Scientist: The target is dihydroneopterin aldolase from Alphaproteobacteria: MIRKQRSIAVENLVVSASIGIYPHEHEAPQRVRLSFDAEVALPDSLSDDFSNVLSYEVFVNTARAMMLEGHFNLLETLVDELADRVFSDTRMISLRVKGEKLDVFEDAESASVTVTLSREP

The starting minibinder is: QSIADMSEEDRARYRALPAEVASNMDEWQDEFEAEFGRLVSSEEAFAAAREAMQYARENENYDLDEAKRVFMEFLRNQ

Here is the predicted structure of the unmutated complex.
């Protein structure tokens, strides 16, 4: 009588993002640190075969692709769009995405936005 | 030249190329480091990937092998 709940995560992925509203921010990318945590559905049968499970590689690949598509004005928009794209896989029950600008304040580690998505019953 | 002026085939490849480059960045970086013995930072890898995307847009050449060539050439010239 064991219940299983599975979460997958990628923590502290640093990407080079074109982000910000100021002209100099269009000319030089900034470090953004992304963290993903998702509750995922268990497959009907589980084997040692990655084709049967949702891969945490989706977080990394989606984030990297977005960084190559163009410029974002706001961290909020970047994190919202990233979360929406990742959450399109319906095997994902809930998702939390945190995005951090690492270089905003000299005396703070980061300034961040966190988005949490869940499916309505 | 805008996306609207592209053929349907070119528009499809234009939209797909960022995802294809992103999926291959780790492998391309590993290949470069093994061949040239120089570590590549994340910032350099993204710069190389951006250069490949800029090349594709400017030359209307959305071939993944060409993107890899540009990526590798950028890293060699750093």
């Amino acid at each position: 009588m064991i219940r299983k709940q599975r979460s997958i995560a990628v923590e502290n992925l640093v990407v080079s993002a074109s982000i910000g509203i100021y002209p100099h921010e269009h000319e030089a990318p900034q470090r953004v640190r992304l963290s993903f945590d998702a509750e995922v559905a268990l497959p009907d049968s589980l084997s040692d075969d990655f084709s049967n499970v949702l891969s945490y590689e989706v977080f990394v690949n989606t984030a990297r692709a977005m960084m190559l598509e163009g410029h974002f004005n706001l961290l909020e928009t970047l994190v919202d769009e990233l979360a929406d794209r990742v959450f399109s896989d319906t095997r994902m029950i809930s998702l939390r995405v945190k995005g951090e600008k690492l270089d905003v304040f000299e005396d703070a580690e980061s300034a961040s936005v966190t988005v949490t998505l869940s499916r309505e019953p | 030249q805008s996306i609207a002026d592209m053929s349907e085939e070119d528009r499809a490849r234009y939209r797909a190329l960022p995802a294809e480059v992103a999926s291959n960045m780790d492998e391309w970086q590993d290949e470069f480091e093994a061949e040239f013995g120089r570590l590549v930072s994340s910032e350099e890898a993204f710069a190389a990937a951006r250069e490949a995307m800029q090349y594709a847009r400017e030359n209307e050449n959305y071939d993944l092998d060409e993107a890899k060539r540009v990526f590798m050439e950028f890293l060699r010239n750093q």

Colleague: Every structure and binding outcome here comes from computation, not measurement.

Scientist: What do the binder mutations P18→L, V21→Q and A22→I do?

Colleague: They bring a large predicted loss. Originally, these helix 1 residues rest against target R64, A65, L68 and E69, but the mutant cannot be placed reliably. Extra bulk, or a polar glutamine beside target L68, may spoil the fit.

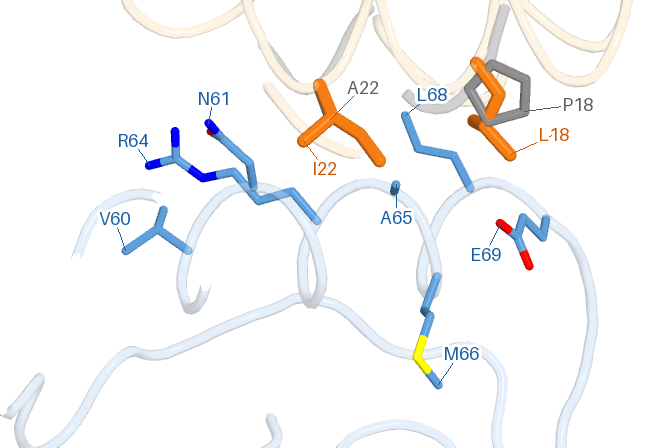
A22→I and P18→L overlaid on the starting pose near target R64, A65, L68 and E69, with old side chains gray, new ones orange and target residues blue. In every panel, a dashed line is a polar contact in that particular model; only those that persist from model to model count as bonds in the text.

Scientist: What about S42→L, M53→E and R57→K in helix 2?

Colleague: The calculation strongly disfavors them, and no dependable pose emerges. S42 and M53 only graze the target, while R57 hydrogen-bonds to its L68 backbone. Lysine may miss that bond, and glutamate would put charge beside a hydrophobic side chain.

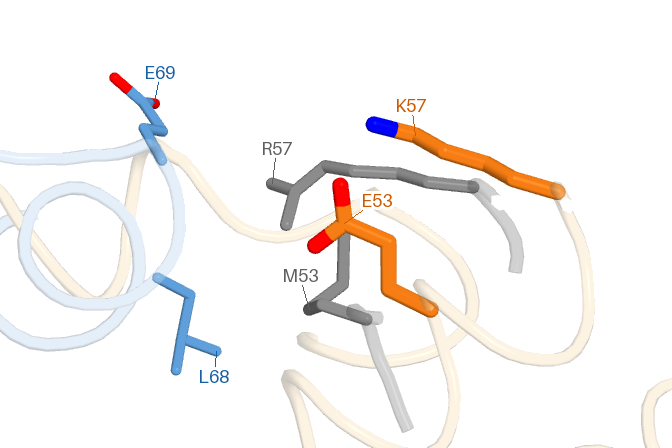
R57→K and M53→E overlaid on the starting pose beside target L68 and E69.

Scientist: And A22→T with R50→A?

Colleague: Predicted affinity is far lower, with the placement uncertain. Branched threonine may crowd target R64 and A65, where A22 sits, and alanine cannot reproduce R50's hydrogen bonds to target S16.

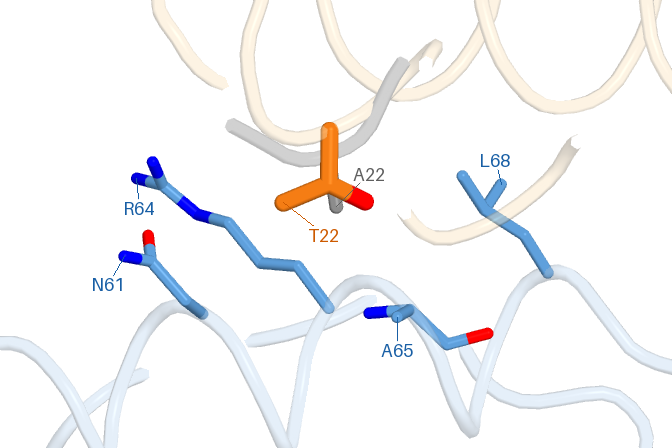
A22→T among target N61, R64, A65 and L68.

Scientist: How do E43→D, F46→Y, A49→F and R57→I fare?

Colleague: They give a large predicted loss and no trustworthy pose. Phenylalanine may not fit A49's space against target L68, and isoleucine cannot make R57's hydrogen bond. Tyrosine also adds a hydroxyl where F46 meets target V15, S16, R64 and M67.

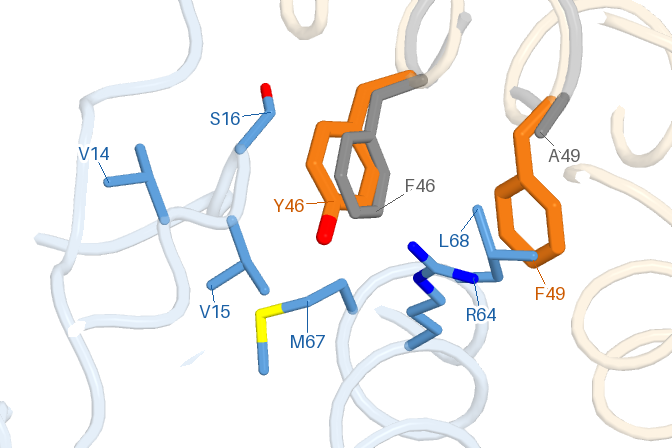
F46→Y and A49→F overlaid on the starting pose near target V15, S16, M67 and L68.

Scientist: What happens with S7→P and F46→Q?

Colleague: The calculation favors this mutant, which becomes the reference for further mutations. Q46 still touches target V15 and hydrogen-bonds to the backbone of target V14 and S16, so an amide seems to suit this strand. Binder M53 now meets target L68 and binder R57 bonds to the target's E69 backbone, though R50 loses its bonds to target S16. Loop position 7 makes no lasting contact.

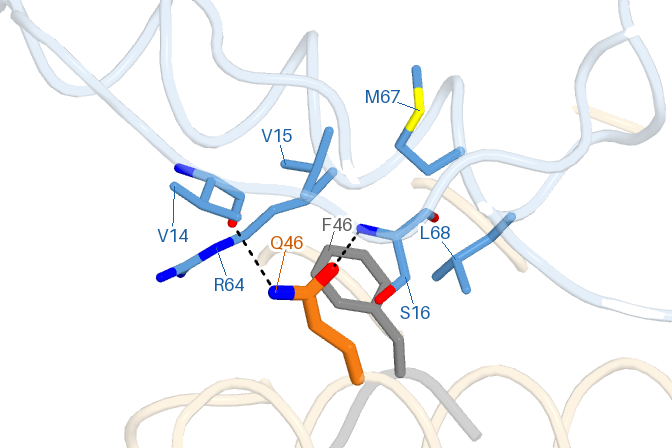
F46→Q beside target V14, V15 and S16.

Scientist: What about I3→Y, V21→K, S42→G and R57→Q?

Colleague: Predicted affinity falls far below the reference, without a reliable pose. Lysine puts charge where V21 meets target L68, and glutamine may be too short to keep R57's bonds to the target backbone.

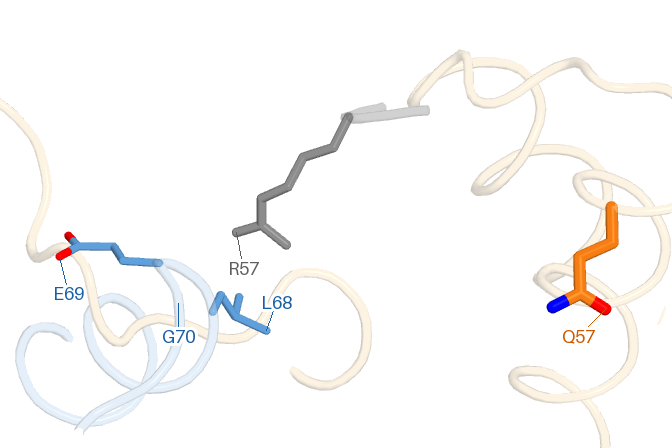
R57→Q overlaid on the reference pose near target L68, E69 and G70.

Scientist: And A22→S, D26→L and Q46→E?

Colleague: These are heavily disfavored by the calculation, leaving the docking unclear. Leucine cannot form D26's salt bridge to target R64. Glutamate, unlike Q46, cannot donate a side-chain hydrogen bond to the target strand, which may compound the damage.

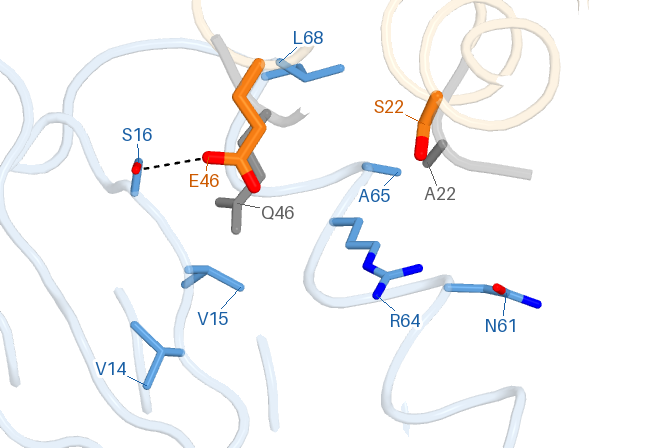
A22→S and Q46→E with target V14, S16, R64 and A65.

Scientist: What comes of P18→K, M25→E, R50→H and M53→F?

Colleague: A large predicted loss, with no convincing pose. In the reference, P18 and M53 lie against target L68, R50 meets target P29, and M25 brushes target R64. New charges and rigid rings could disturb several of these contacts.

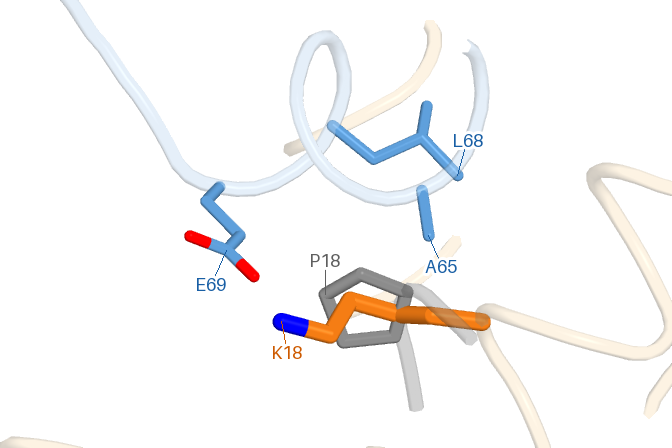
P18→K near target A65, L68 and E69.

Scientist: How about A19→W with M25→L?

Colleague: Predicted affinity drops sharply, and the binder has no clear placement. A19 and M25 only skim target A65 and R64, respectively, so the contacts don't explain the loss.

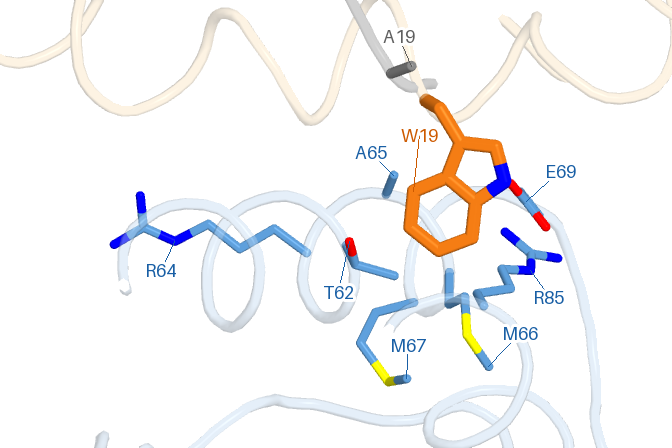
A19→W overlaid on the reference pose near target T62, A65 and E69.

Scientist: And Y14→F with E35→R?

Colleague: The prediction is essentially unchanged, so the reference stays. Position 14 loses only a faint contact with target E69, and position 35 has no stable partner either way.

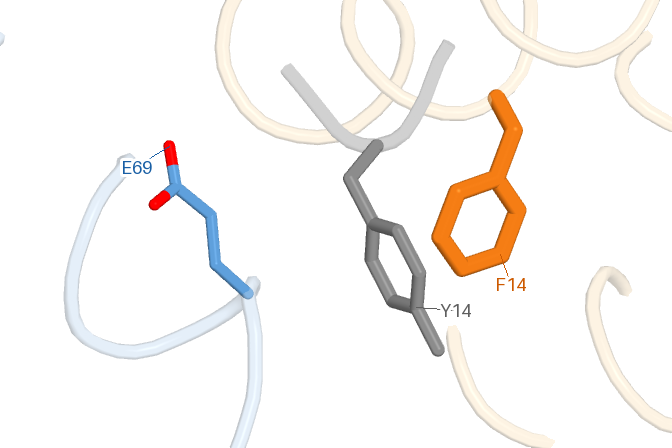
Y14→F near target E69.

Scientist: What do R15→N, A19→W, S23→T and F36→Y give?

Colleague: A predicted gain, and all four carry forward. W19 spreads across target N61, T62 and A65, where alanine hardly reached, and T23 adds contact with target N61. Positions 15 and 36 stay unengaged. Broader coverage of the target helix probably helps. Since A19→W also appears in a predicted loss with M25→L, either that leucine is costly or tryptophan depends on its neighbors.

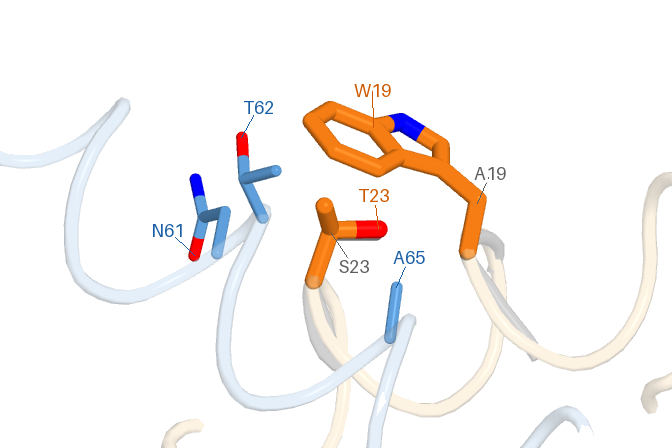
A19→W and S23→T beside target N61, T62 and A65.

Scientist: What about P18→A, Q29→T and E35→R?

Colleague: Predicted affinity is higher, making this the reference. A18 touches the target less than proline does, but Y14 now hydrogen-bonds to the target's L68 backbone, while R57 loses that bond. Y14 and N15 also settle against target E69. Removing proline may relax helix 1, although the mutations at 29 and 35, which lack lasting contacts, could contribute.

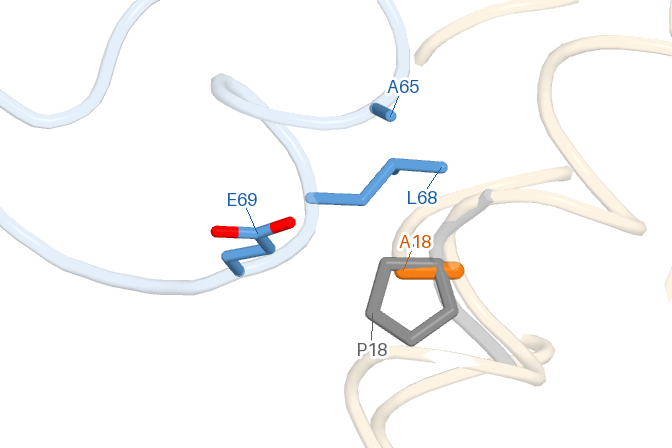
P18→A near target A65, L68 and E69.

Scientist: And Y14→K, D26→S and R50→K?

Colleague: The calculation disfavors them. K14 gives up tyrosine's contacts with target L68 and E69, and S26 trades the salt bridge with target R64 for a hydrogen bond. K50 moves from target P29 to a bond with the target's S16 backbone, apparently too little compensation.

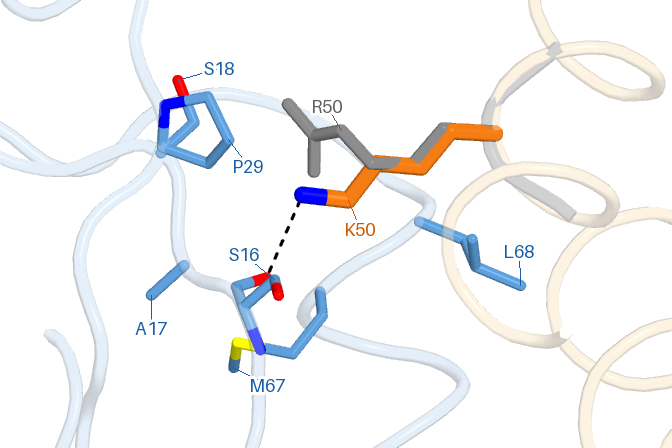
R50→K near target S16 and P29.

Scientist: How do W19→L, D26→H and R50→P fare?

Colleague: Predicted affinity is much lower, and the pose is unresolved. Leucine offers target N61 and A65 less surface, histidine lacks the negative charge that pairs with target R64, and proline may distort helix 2.

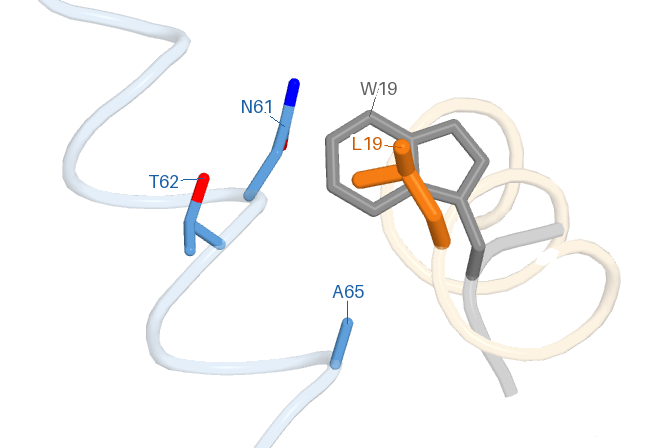
W19→L beside target N61, T62 and A65.

Scientist: What about Y14→L, S42→F, Q46→E and A49→G?

Colleague: They produce a large predicted loss. L14 still touches target E69 but loses the hydrogen bond, E46 bonds to target S16 without glutamine's backbone bonds, and G49 and F42 have little or no contact. The binder shifts, engaging its N-terminus while N15, T23 and M25 let go. Weaker anchoring at 46 and 49 may permit that slide.

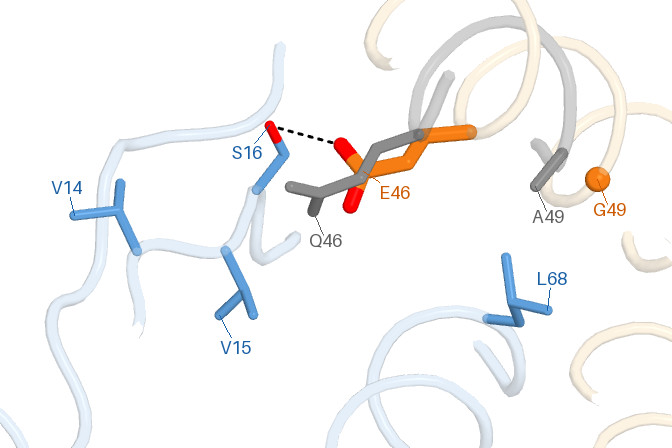
Q46→E and A49→G with target V14, V15, S16 and L68.

Scientist: And A12→V, Y14→F, W28→F and Q54→R?

Colleague: Predicted affinity is about level, so the reference stands. F14 loses the bond to the target's L68 backbone but stays against target E69, suggesting that the ring matters more than the hydroxyl. The other positions make no persistent contact.

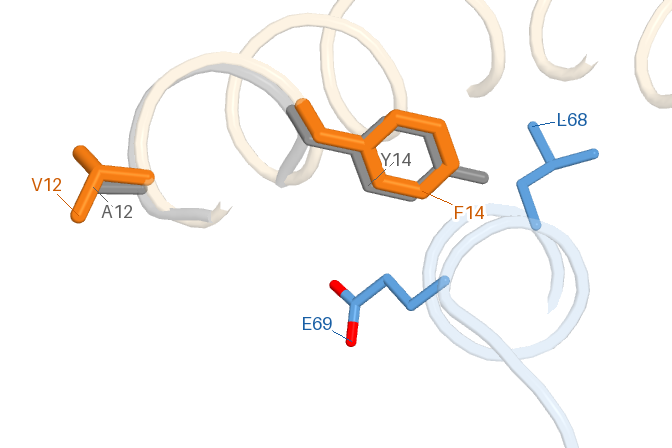
Y14→F and A12→V with target L68 and E69.

Scientist: Which design is best overall?

Colleague: The one combining S7→P, R15→N, P18→A, A19→W, S23→T, Q29→T, E35→R, F36→Y and F46→Q. Its interface is confidently modelled, and its predicted affinity is far above the start: QSIADMPEEDRARYNALAWEVATNMDEWTDEFEARYGRLVSSEEAQAAAREAMQYARENENYDLDEAKRVFMEFLRNQ

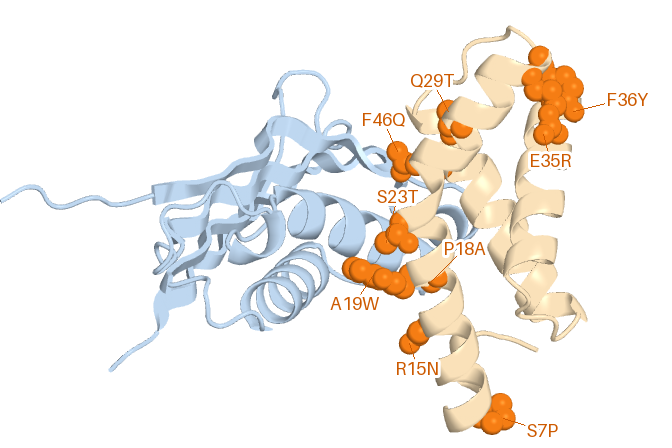
The final complex, with the target pale blue, the binder pale orange and mutated side chains as orange spheres.

Scientist: So what does this target want from a binder?

Colleague: The predictions favor covering its helix from N61 to E69 while hydrogen-bonding to its strand at V14 and S16. On the binder, that means glutamine at 46 for the strand, aspartate at 26 for target R64, and aromatic rings at 14 and 19, supported by N15, T23 and M25. Nonpolar V21, A49 and M53 surround target L68, R50 rests on target P29, and alanine suits 18 and 22.

Mutants that add charge beside target L68, enlarge binder positions 22 or 49, replace D26 or R57, or put glutamate at 46 are all disfavored by the calculation. Those mutations always come with others, so each warning remains an inference.